A phenylalanine, set beside a run of basic and polar residues, was the landmark of this site on a NUDIX hydrolase from Chloroflexales. The binder was a miniprotein of 90 residues. None of these binders was made or assayed, and every structure and binding effect described here is a prediction.

Target sequence: MTMPDSSDQITPSIFAVGGVIYRCRRRDGKPEILIIKKRNGFWTLPKGRIEPGEHELVALHREMREETGLRVVIIAAGETLIYPIIKGDTLCTKQVHYFLVRAHGGKLRLSKAEKIERARWCTLRVAMERIHNPRLHPVVRWAAHQLGITLPL

Starting binder: MTEEEQLKKLEEIEKAIEEDDFDRAEKLSREFFDNLPKELGGNFAAMEFAMEDGKPVWYIEVEFLEKLPKRVQEKIDKILKVLKEKEKEQ

Predicted complex (target, then binder):
């Protein structure tokens, strides 16, 4: 039941940033984006929490480096995904602001602390096929549009 | 992992929590999440058992929870209550 909420209720928020990291493929210049595989076999996009007092763009650079080893250039700010999570017994609102970023330096390395088992560069079409979480599909479609890539519906 | 296997694993997790065996609870929770069928598991990156300030905390996406069988959801709700009681036992 989705009733209008009371303006007196404040659900705690957890803020994060995520990145669609792209590169241009050497043989034909076409864009590829980085997807990562968590230990449960699910492919996703890199993301991480903004630390207290940290500006979101600082967090973005830090998290892309921590999770993937890559340095990035910010190309475009995208949507913020907003969805409920439970932390302990508390309902929270998770807010993840996604950016399109270009890989520019560093070396791809997997974060053991974040339980990342694999990373793959893939086309936007393959990313849509492998990322099963439907919440992320609009992010990938937005990134494809930014990169001039047409995806089937 | 069948629904009955899911319930059995959750019972083991609950028991570990009740016994204050949080290292085992974390290990069992990781095994539970790692072995869920893909069609039930949406965004597993948001499913995590963590120790914060010496206390166990479970992070669960609501959309993921809602995809689980009803009996499994009910068991998870029980476990969340046990975790809340452990948080109060400072």
């Amino acid at each position: 039941m989705t009733m209008p909420d009371s303006s007196d209720q404040i659900t705690p928020s957890i803020f994060a940033v995520g990145g669609v990291i792209y590169r241009c493929r050497r043989r034909d210049g076409k864009p590829e984006i980085l997807i990562i595989k968590k230990r449960n076999g699910f492919w996703t996009l890199p993301k991480g929490r903004i630390e207290p007092g940290e500006h979101e763009l600082v967090a973005l650079h830090r998290e892309m480096r921590e999770e993937t080893g890559l340095r990035v250039v910010i190309i475009a700010a995208g949507e913020t995904l907003i969805y409920p999570i439970i932390k302990g017994d508390t309902l929270c609102t998770k807010q993840v602001h996604y950016f399109l970023v270009r890989a520019h330096g560093g070396k791809l390395r997997l974060s053991k602390a974040e339980k990342i088992e694999r990373a793959r560069w893939c086309t936007l079409r393959v990313a849509m096929e492998r990322i099963h979480n439907p919440r992320l599909h609009p992010v990938v479609r937005w990134a494809a549009h930014q990169l001039g890539i047409t995806l089937p519906l | 992992m069948t629904e009955e296997e899911q319930l059995k694993k959750l019972e083991e997790i609950e028991k570990a929590i009740e016994e204050d065996d949080f290292d085992r609870a974390e290990k069992l929770s990781r095994e539970f999440f790692d072995n869920l069928p893909k069609e039930l598991g949406g965004n597993f990156a948001a499913m995590e058992f963590a120790m914060e300030d010496g206390k166990p905390v479970w992070y669960i996406e609501v959309e993921f929870l809602e995809k689980l069988p009803k009996r499994v959801q009910e068991k998870i709700d029980k476990i969340l209550k046990v975790l809340k009681e452990k948080e109060k036992e400072q």

That landmark, the target's Phe42, lay against a binder loop, while the binder's second helix met target Arg39. The binder's second strand and the residue just beyond it paired through backbone hydrogen bonds with target Pro84, Ile86 and Gly88, and binder glutamates formed salt bridges with target Lys87 and Arg135. Each design was built on the running best, initially the starting binder, and every substitution was in the binder.

The first design carried p.Phe44Tyr, at the loop residue that rested against target Phe42. What this substitution did, in the model, was leave binding about as it was, and it was not kept. Tyr44 lay against target Asn133 and Pro134 instead, so the ring seemed to have traded one surface for another of similar value.

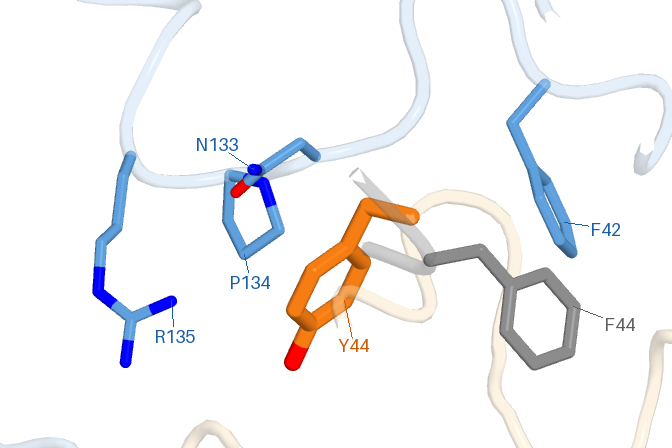
The p.Phe44Tyr substitution near target Phe42, Asn133 and Pro134, with the old side chain gray, the new one orange and target residues blue. Here and below, any dashes link polar atoms that lie close in one sampled model; the text goes by what most predictions agree on, which may be fewer bonds.

The next design combined p.Arg30Phe + p.Phe44Tyr + p.Leu83Met. Arg30, in the second helix, had lain against target Arg39, Phe44 against target Phe42, and Leu83, in the fourth helix, had no lasting hold on the target. Computationally, this binder bound more favorably than the running best and replaced it. Phe30 only grazed target Asn40, Tyr44 again met target Asn133 and Pro134, and Met83 stayed out of contact. Elsewhere, binder Glu26 gained a salt bridge to target Lys115, and binder Val62 and Leu65 reached target Met3 and Ile86, respectively. Removing a positive charge beside target Arg39 may have helped, but no single substitution could be credited.

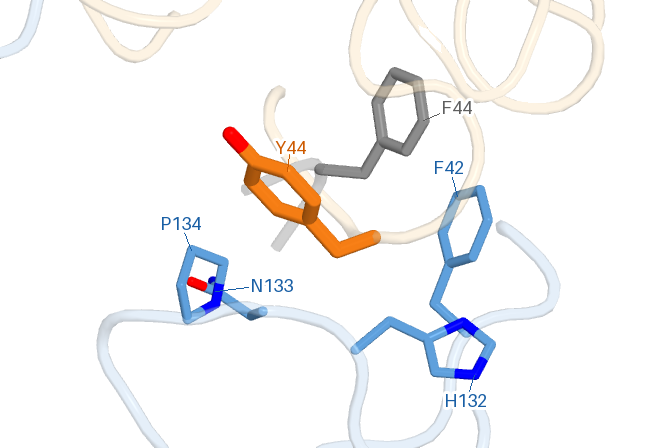
The p.Phe44Tyr substitution with target Phe42, His132, Asn133 and Pro134, the old binder overlaid on the new pose.

With p.Asp34Glu, a second-helix acid that touched target Asn40 grew by one carbon. Compared with the running best, this was predicted to preserve affinity, and Asp34 stayed. Glu34 still touched Asn40, while binder Glu26 paired with target Arg39 and binder Leu65 left target Ile86. In this pose, either acid could apparently supply the modest contact at position 34.

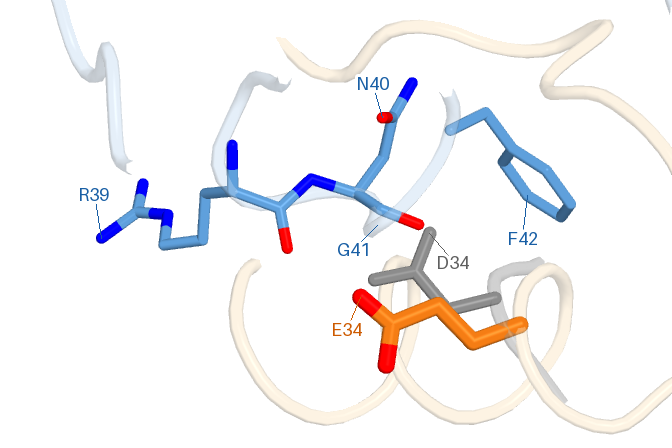
The p.Asp34Glu substitution beside target Arg39, Asn40 and Phe42.

In p.Tyr44Phe + p.Pro56Tyr + p.Glu61Asp, the loop residue Tyr44 had lain on target Asn133 and Pro134. In the second strand, Pro56 had been clear of the target, and Glu61 had leaned on target Tyr83 while forming a salt bridge with target Arg135. Modelled engagement of the target waned, and the design was dropped. Phe44 lost its footing on the target, Tyr56 found none, and Asp61 kept both of the glutamate's partners. Retaining the salt bridge was evidently not enough, though the cost could not be assigned to any one change.

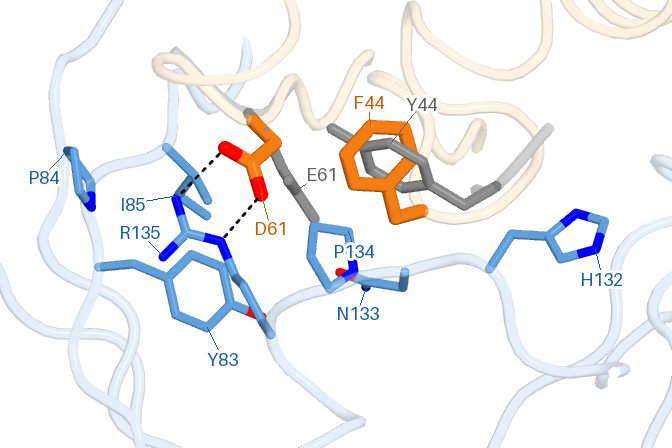
The p.Glu61Asp and p.Tyr44Phe substitutions with target Tyr83, Asn133, Pro134 and Arg135.

Another combination was p.Asp34Glu + p.Ile60Tyr + p.Asp77Gly. Asp34 had touched target Asn40, the backbone of Ile60 in the second strand had bonded to that of target Ile86, and Asp77 in the fourth helix had hydrogen-bonded to the backbone of target Met1. The predicted effect was to reduce binding, so none was kept. Glu34 moved to target Phe42, Tyr60 kept the backbone bond and leaned on Ile86, and Gly77 let go of Met1. Since p.Asp34Glu alone had been neutral, suspicion fell on the bulky tyrosine or on the glycine, which tends to destabilize helices.

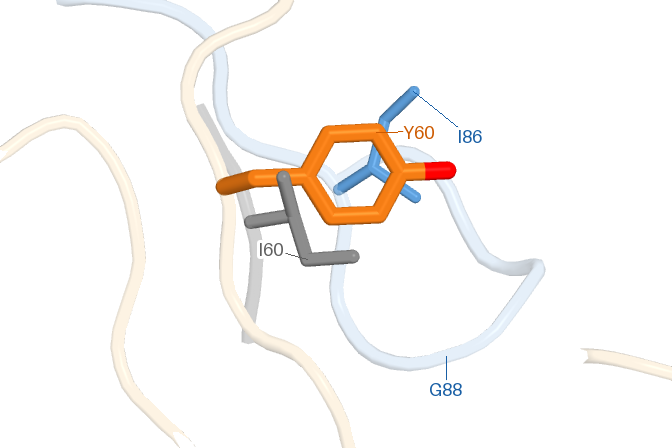
The p.Ile60Tyr substitution near target Ile86 and Gly88.

On its own, p.Glu61Ala trimmed away the side chain that met target Tyr83 and Arg135. The resulting binder was computed to bind less favorably than the running best and was discarded. Ala61 merely brushed target Pro84 and Ile85, and binder Tyr59 no longer rested on target Arg49. A methyl group can neither pair with an arginine nor cover much of a tyrosine ring, which probably explained the loss.

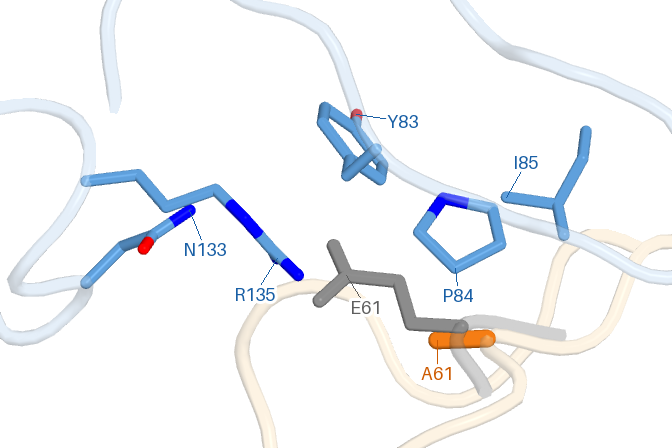
The p.Glu61Ala substitution with target Tyr83, Pro84, Ile85 and Arg135.

A charge reversal, p.Glu89Lys, altered a residue in the binder's C-terminal tail that had no steady partner on the target. It was predicted to enhance affinity, and this design became the running best. Binder Lys89 was equally detached, and no contact changed elsewhere, so the interface offered no explanation.

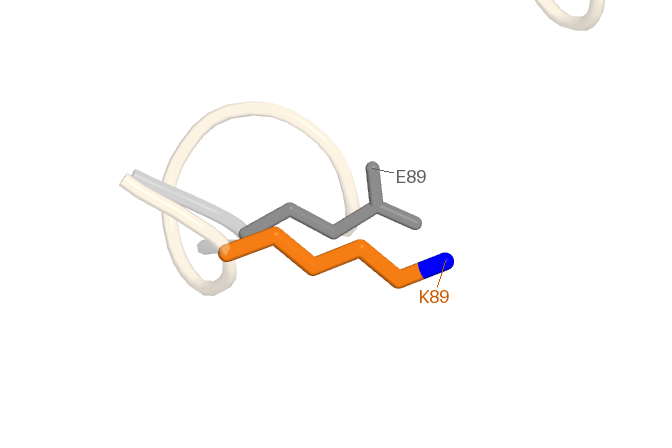
The p.Glu89Lys substitution, with no target residue close enough to be drawn.

At the second-strand residue whose backbone bonded to target Gly88, p.Trp58Leu exchanged a large ring system for a smaller aliphatic group. Predicted engagement fell sharply, and Trp58 was retained. Leu58 preserved the backbone bond, although binder Asp34 lost touch with target Asn40. The tryptophan may have mattered within the binder, supporting the strand that the target paired with.

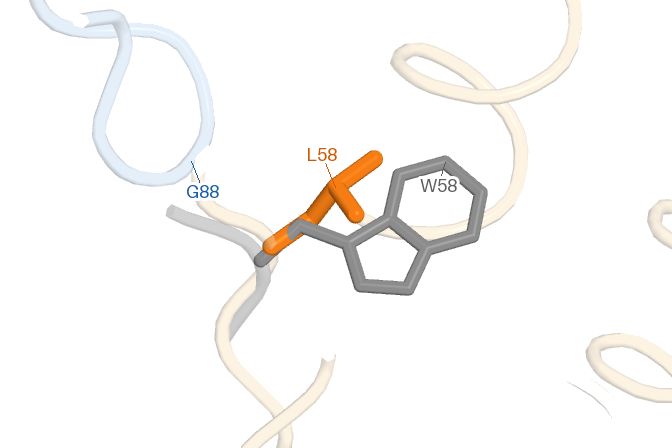
The p.Trp58Leu substitution beside target Gly88.

The p.Asn43Arg design replaced a loop asparagine that hydrogen-bonded to target His132. What it did, by prediction, was greatly reduce binding, and it went no further. Arg43 made only glancing contact with target Phe42 and His132, without the hydrogen bond. A short neutral amide probably suited this spot better than a long cation brought toward an already basic surface.

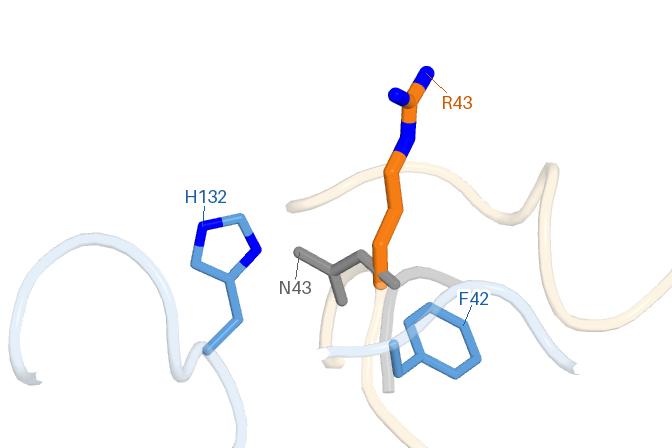
The p.Asn43Arg substitution with target Phe42 and His132.

In the same loop, p.Ala45Leu enlarged a residue that sat against target Phe42. In the computed comparison, this binder bound about as well as the running best and did not displace it. Leu45 reached target Lys38 and Arg39 as well as Phe42, and binder Met47 gained a backbone hydrogen bond to Arg39. There was room for leucine, but covering charged, flexible side chains with a hydrophobic one may have earned little.

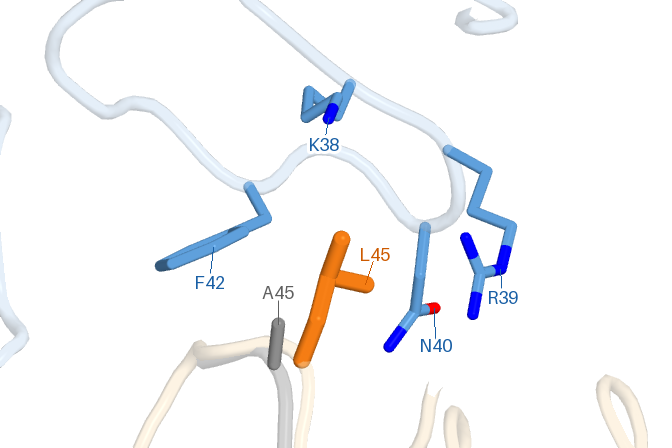
The p.Ala45Leu substitution among target Lys38, Arg39, Asn40 and Phe42.

With p.Glu61Trp, an aromatic residue took the place of the acid that met target Tyr83 and Arg135. Affinity was predicted to drop steeply relative to the running best, and the substitution was rejected. Trp61 lay against target Asn133 and Arg135, giving up both the salt bridge and the Tyr83 contact. As with alanine, losing the charge was a likely cost, here perhaps compounded by awkward bulk.

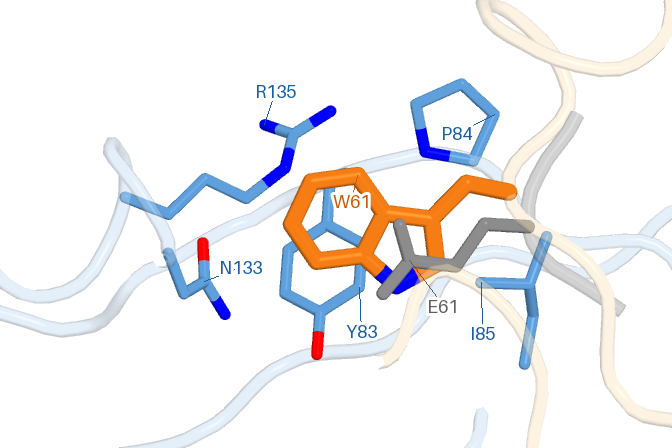
The p.Glu61Trp substitution with target Tyr83, Asn133 and Arg135.

The neighboring p.Ile60Trp changed a residue that held target Ile86 through its backbone. Engagement by this variant weakened in the model, so Ile60 stayed. Trp60 kept the hydrogen bond but added no side-chain contact with the target, though binder Tyr44 now touched target Phe42. Isoleucine, branched at its beta carbon, favors strands and may simply have fitted the binder's fold better.

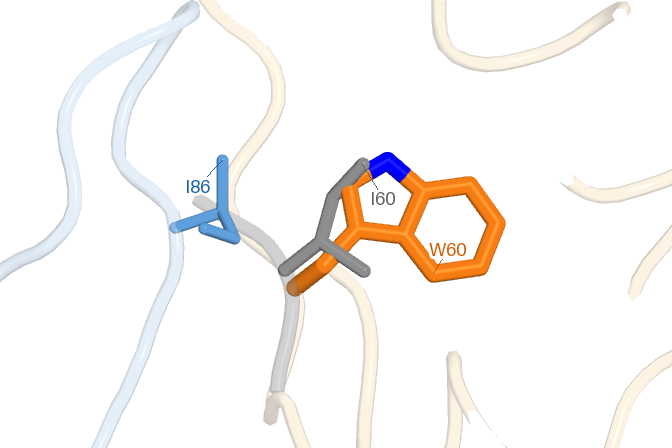
The p.Ile60Trp substitution beside target Ile86.

Next, p.Tyr44Phe alone removed the hydroxyl from the loop ring that then touched target Asn133. This was predicted to leave binding essentially unchanged, and Tyr44 remained. Phe44 lay against target His132, Asn133 and Pro134. Together with the first design, this suggested that the hydroxyl contributed little in either background.

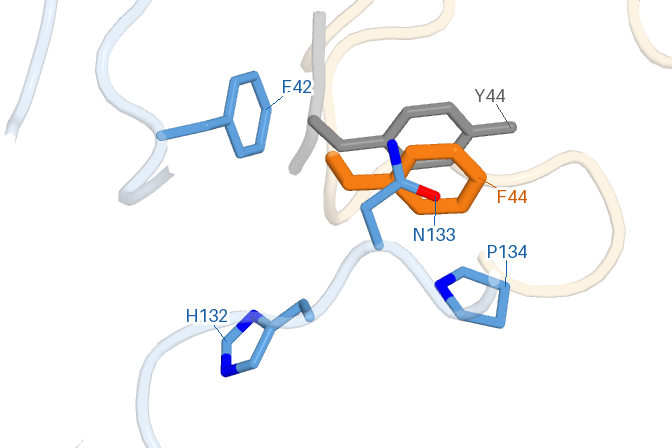
The p.Tyr44Phe substitution with target Phe42, His132, Asn133 and Pro134.

The p.Ile60Met design put a flexible, unbranched side chain on the residue backbone-bonded to target Ile86. Computationally, it compared unfavorably with the running best and was set aside. Met60 maintained the bond, while binder Ala45 slipped off target Phe42. Similar size and hydrophobicity did not suffice, which pointed to the shape of isoleucine as the useful property.

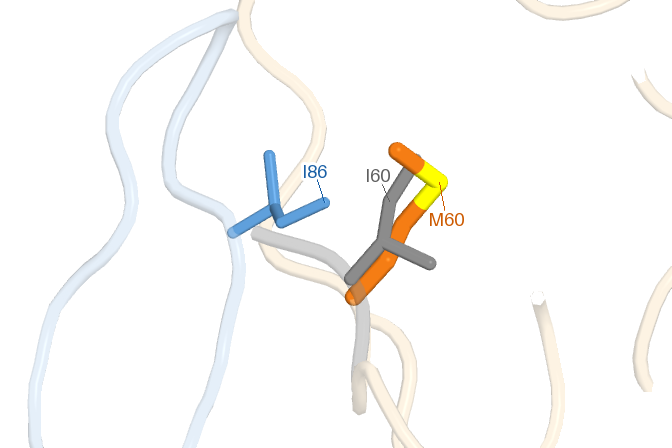
The p.Ile60Met substitution beside target Ile86.

In the second helix, p.Pro37Ser replaced a proline that stood apart from the target. Predicted affinity rose, making this the running best. Ser37 did not engage the target either, but the adjacent binder Lys38 now lay against target Asn40 and Phe42 and hydrogen-bonded to the Asn40 backbone. Lifting proline's constraint on the main chain plausibly let its neighbor settle onto the target.

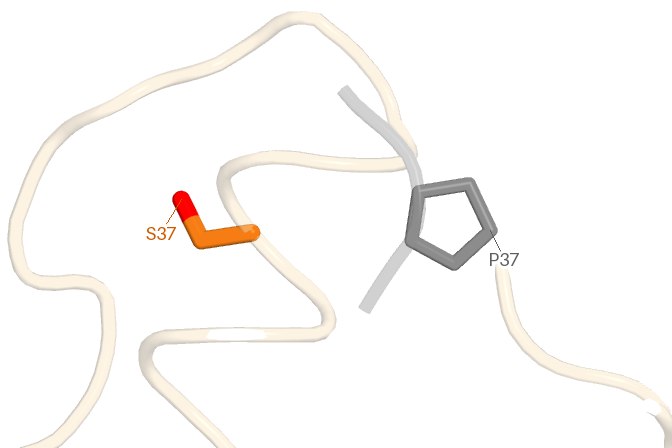
The p.Pro37Ser substitution, with the old binder overlaid on the new pose and no target residue close enough to be drawn.

The combination p.Glu48Lys + p.Glu61Ala + p.Leu65Ile followed. Glu48, in the first strand, had formed salt bridges with target Lys38 and Arg39, Glu61 had met target Tyr83 and Arg135, and Leu65, in the third helix, had skimmed target Ile86. Modelled engagement waned severely, and the design was abandoned. None of the new side chains held the target, and binder Asp34 and Lys38 lost their polar bonds to the target's Arg39 and Asn40 segment. Alanine at 61 had already been costly alone, and a lysine facing basic residues probably added to the damage, though that was not isolated.

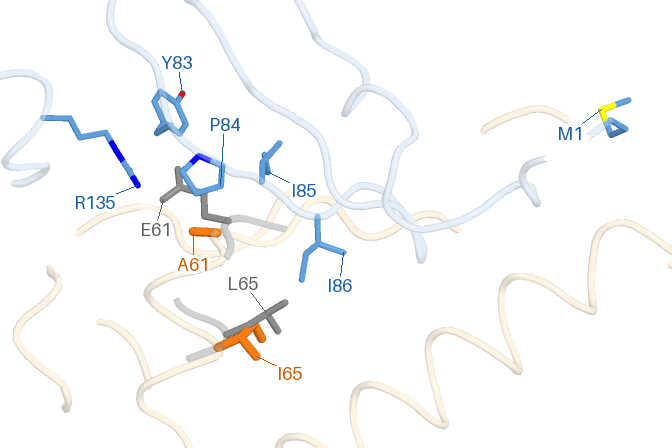
The p.Glu61Ala and p.Leu65Ile substitutions with target Tyr83, Ile85, Ile86 and Arg135.

With p.Ile60Ser, the residue backbone-bonded to target Ile86 became small and polar. The computed effect was a large reduction in binding, and the running best stood. Ser60 still made the backbone bond, yet binder Asp34 lost its hold on target Arg39 and Asn40. Such a distant effect suggested that Ile60 helped to hold the binder's strand and helices in register, a job serine did even less well than the other hydrophobic residues.

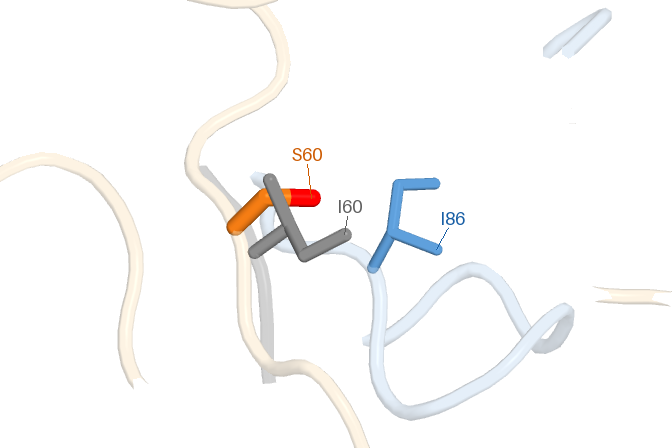
The p.Ile60Ser substitution beside target Ile86.

The p.Asp34Glu substitution then returned in a background where Asp34 formed a salt bridge with target Arg39, hydrogen-bonded to target Asn40 and touched target Phe42. The variant was predicted to bind less well than the running best and was not adopted. Glu34 still touched Asn40 and Phe42 but made neither polar bond, and binder Glu26 paired with Arg39 instead. Binder Lys38 and Asn43 also lost their hydrogen bonds to the target. The extra carbon, harmless when the contact was loose, apparently no longer fitted once the aspartate was closely engaged.

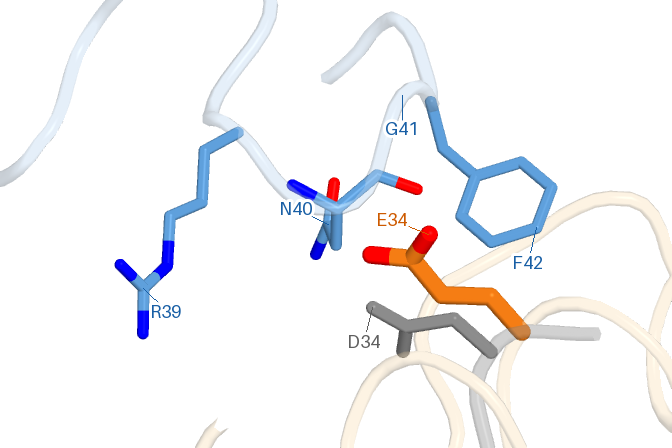
The p.Asp34Glu substitution with target Arg39, Asn40, Gly41 and Phe42.

The best design overall was p.Arg30Phe + p.Pro37Ser + p.Phe44Tyr + p.Leu83Met + p.Glu89Lys. It was predicted to bind far better than the starting binder, and its interface was modelled with confidence.

Final binder: MTEEEQLKKLEEIEKAIEEDDFDRAEKLSFEFFDNLSKELGGNYAAMEFAMEDGKPVWYIEVEFLEKLPKRVQEKIDKILKVMKEKEKKQ

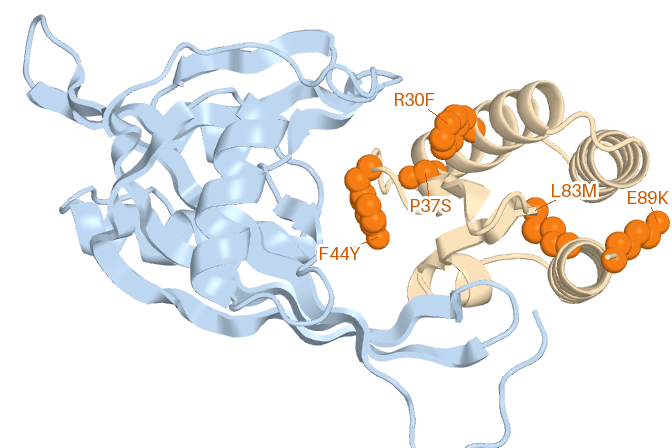
The whole final complex, with the target pale blue, the binder pale orange and the side chains that differ from the start as orange spheres.

For this target, the predictions favored a binder strand paired with the target's Pro84 to Gly88 backbone and flanked by acids. The pairing used binder Trp58, Ile60 and Val62, and keeping its hydrogen bonds was not sufficient: leucine at 58 and tryptophan, methionine or serine at 60 all fared worse. Binder position 61 did best as glutamate facing target Arg135, and poorly as alanine or tryptophan. In the final model, binder Glu48 paired with target Lys38 and Arg39, Glu52 with target Arg49 and Lys87, and Glu63 with target Arg135, while binder Tyr59 lay across target Ile14, Arg49 and Lys87.

Around target Phe42, the predictions favored short polar side chains, with aspartate at binder position 34 for target Arg39 and Asn40, and asparagine at 43 for target His132. Serine was preferred to proline at 37, with binder Lys38 then reaching the target. Position 44 accepted phenylalanine or tyrosine, and 45 accepted alanine or leucine. Phe30 and Met83 were supported only as part of a combination, and the benefit of binder Lys89 remained unexplained. The changes to avoid, on this computed evidence, were removing acids that faced the target's basic residues, lengthening closely fitted polar side chains, and disturbing the hydrophobic residues of the pairing strand.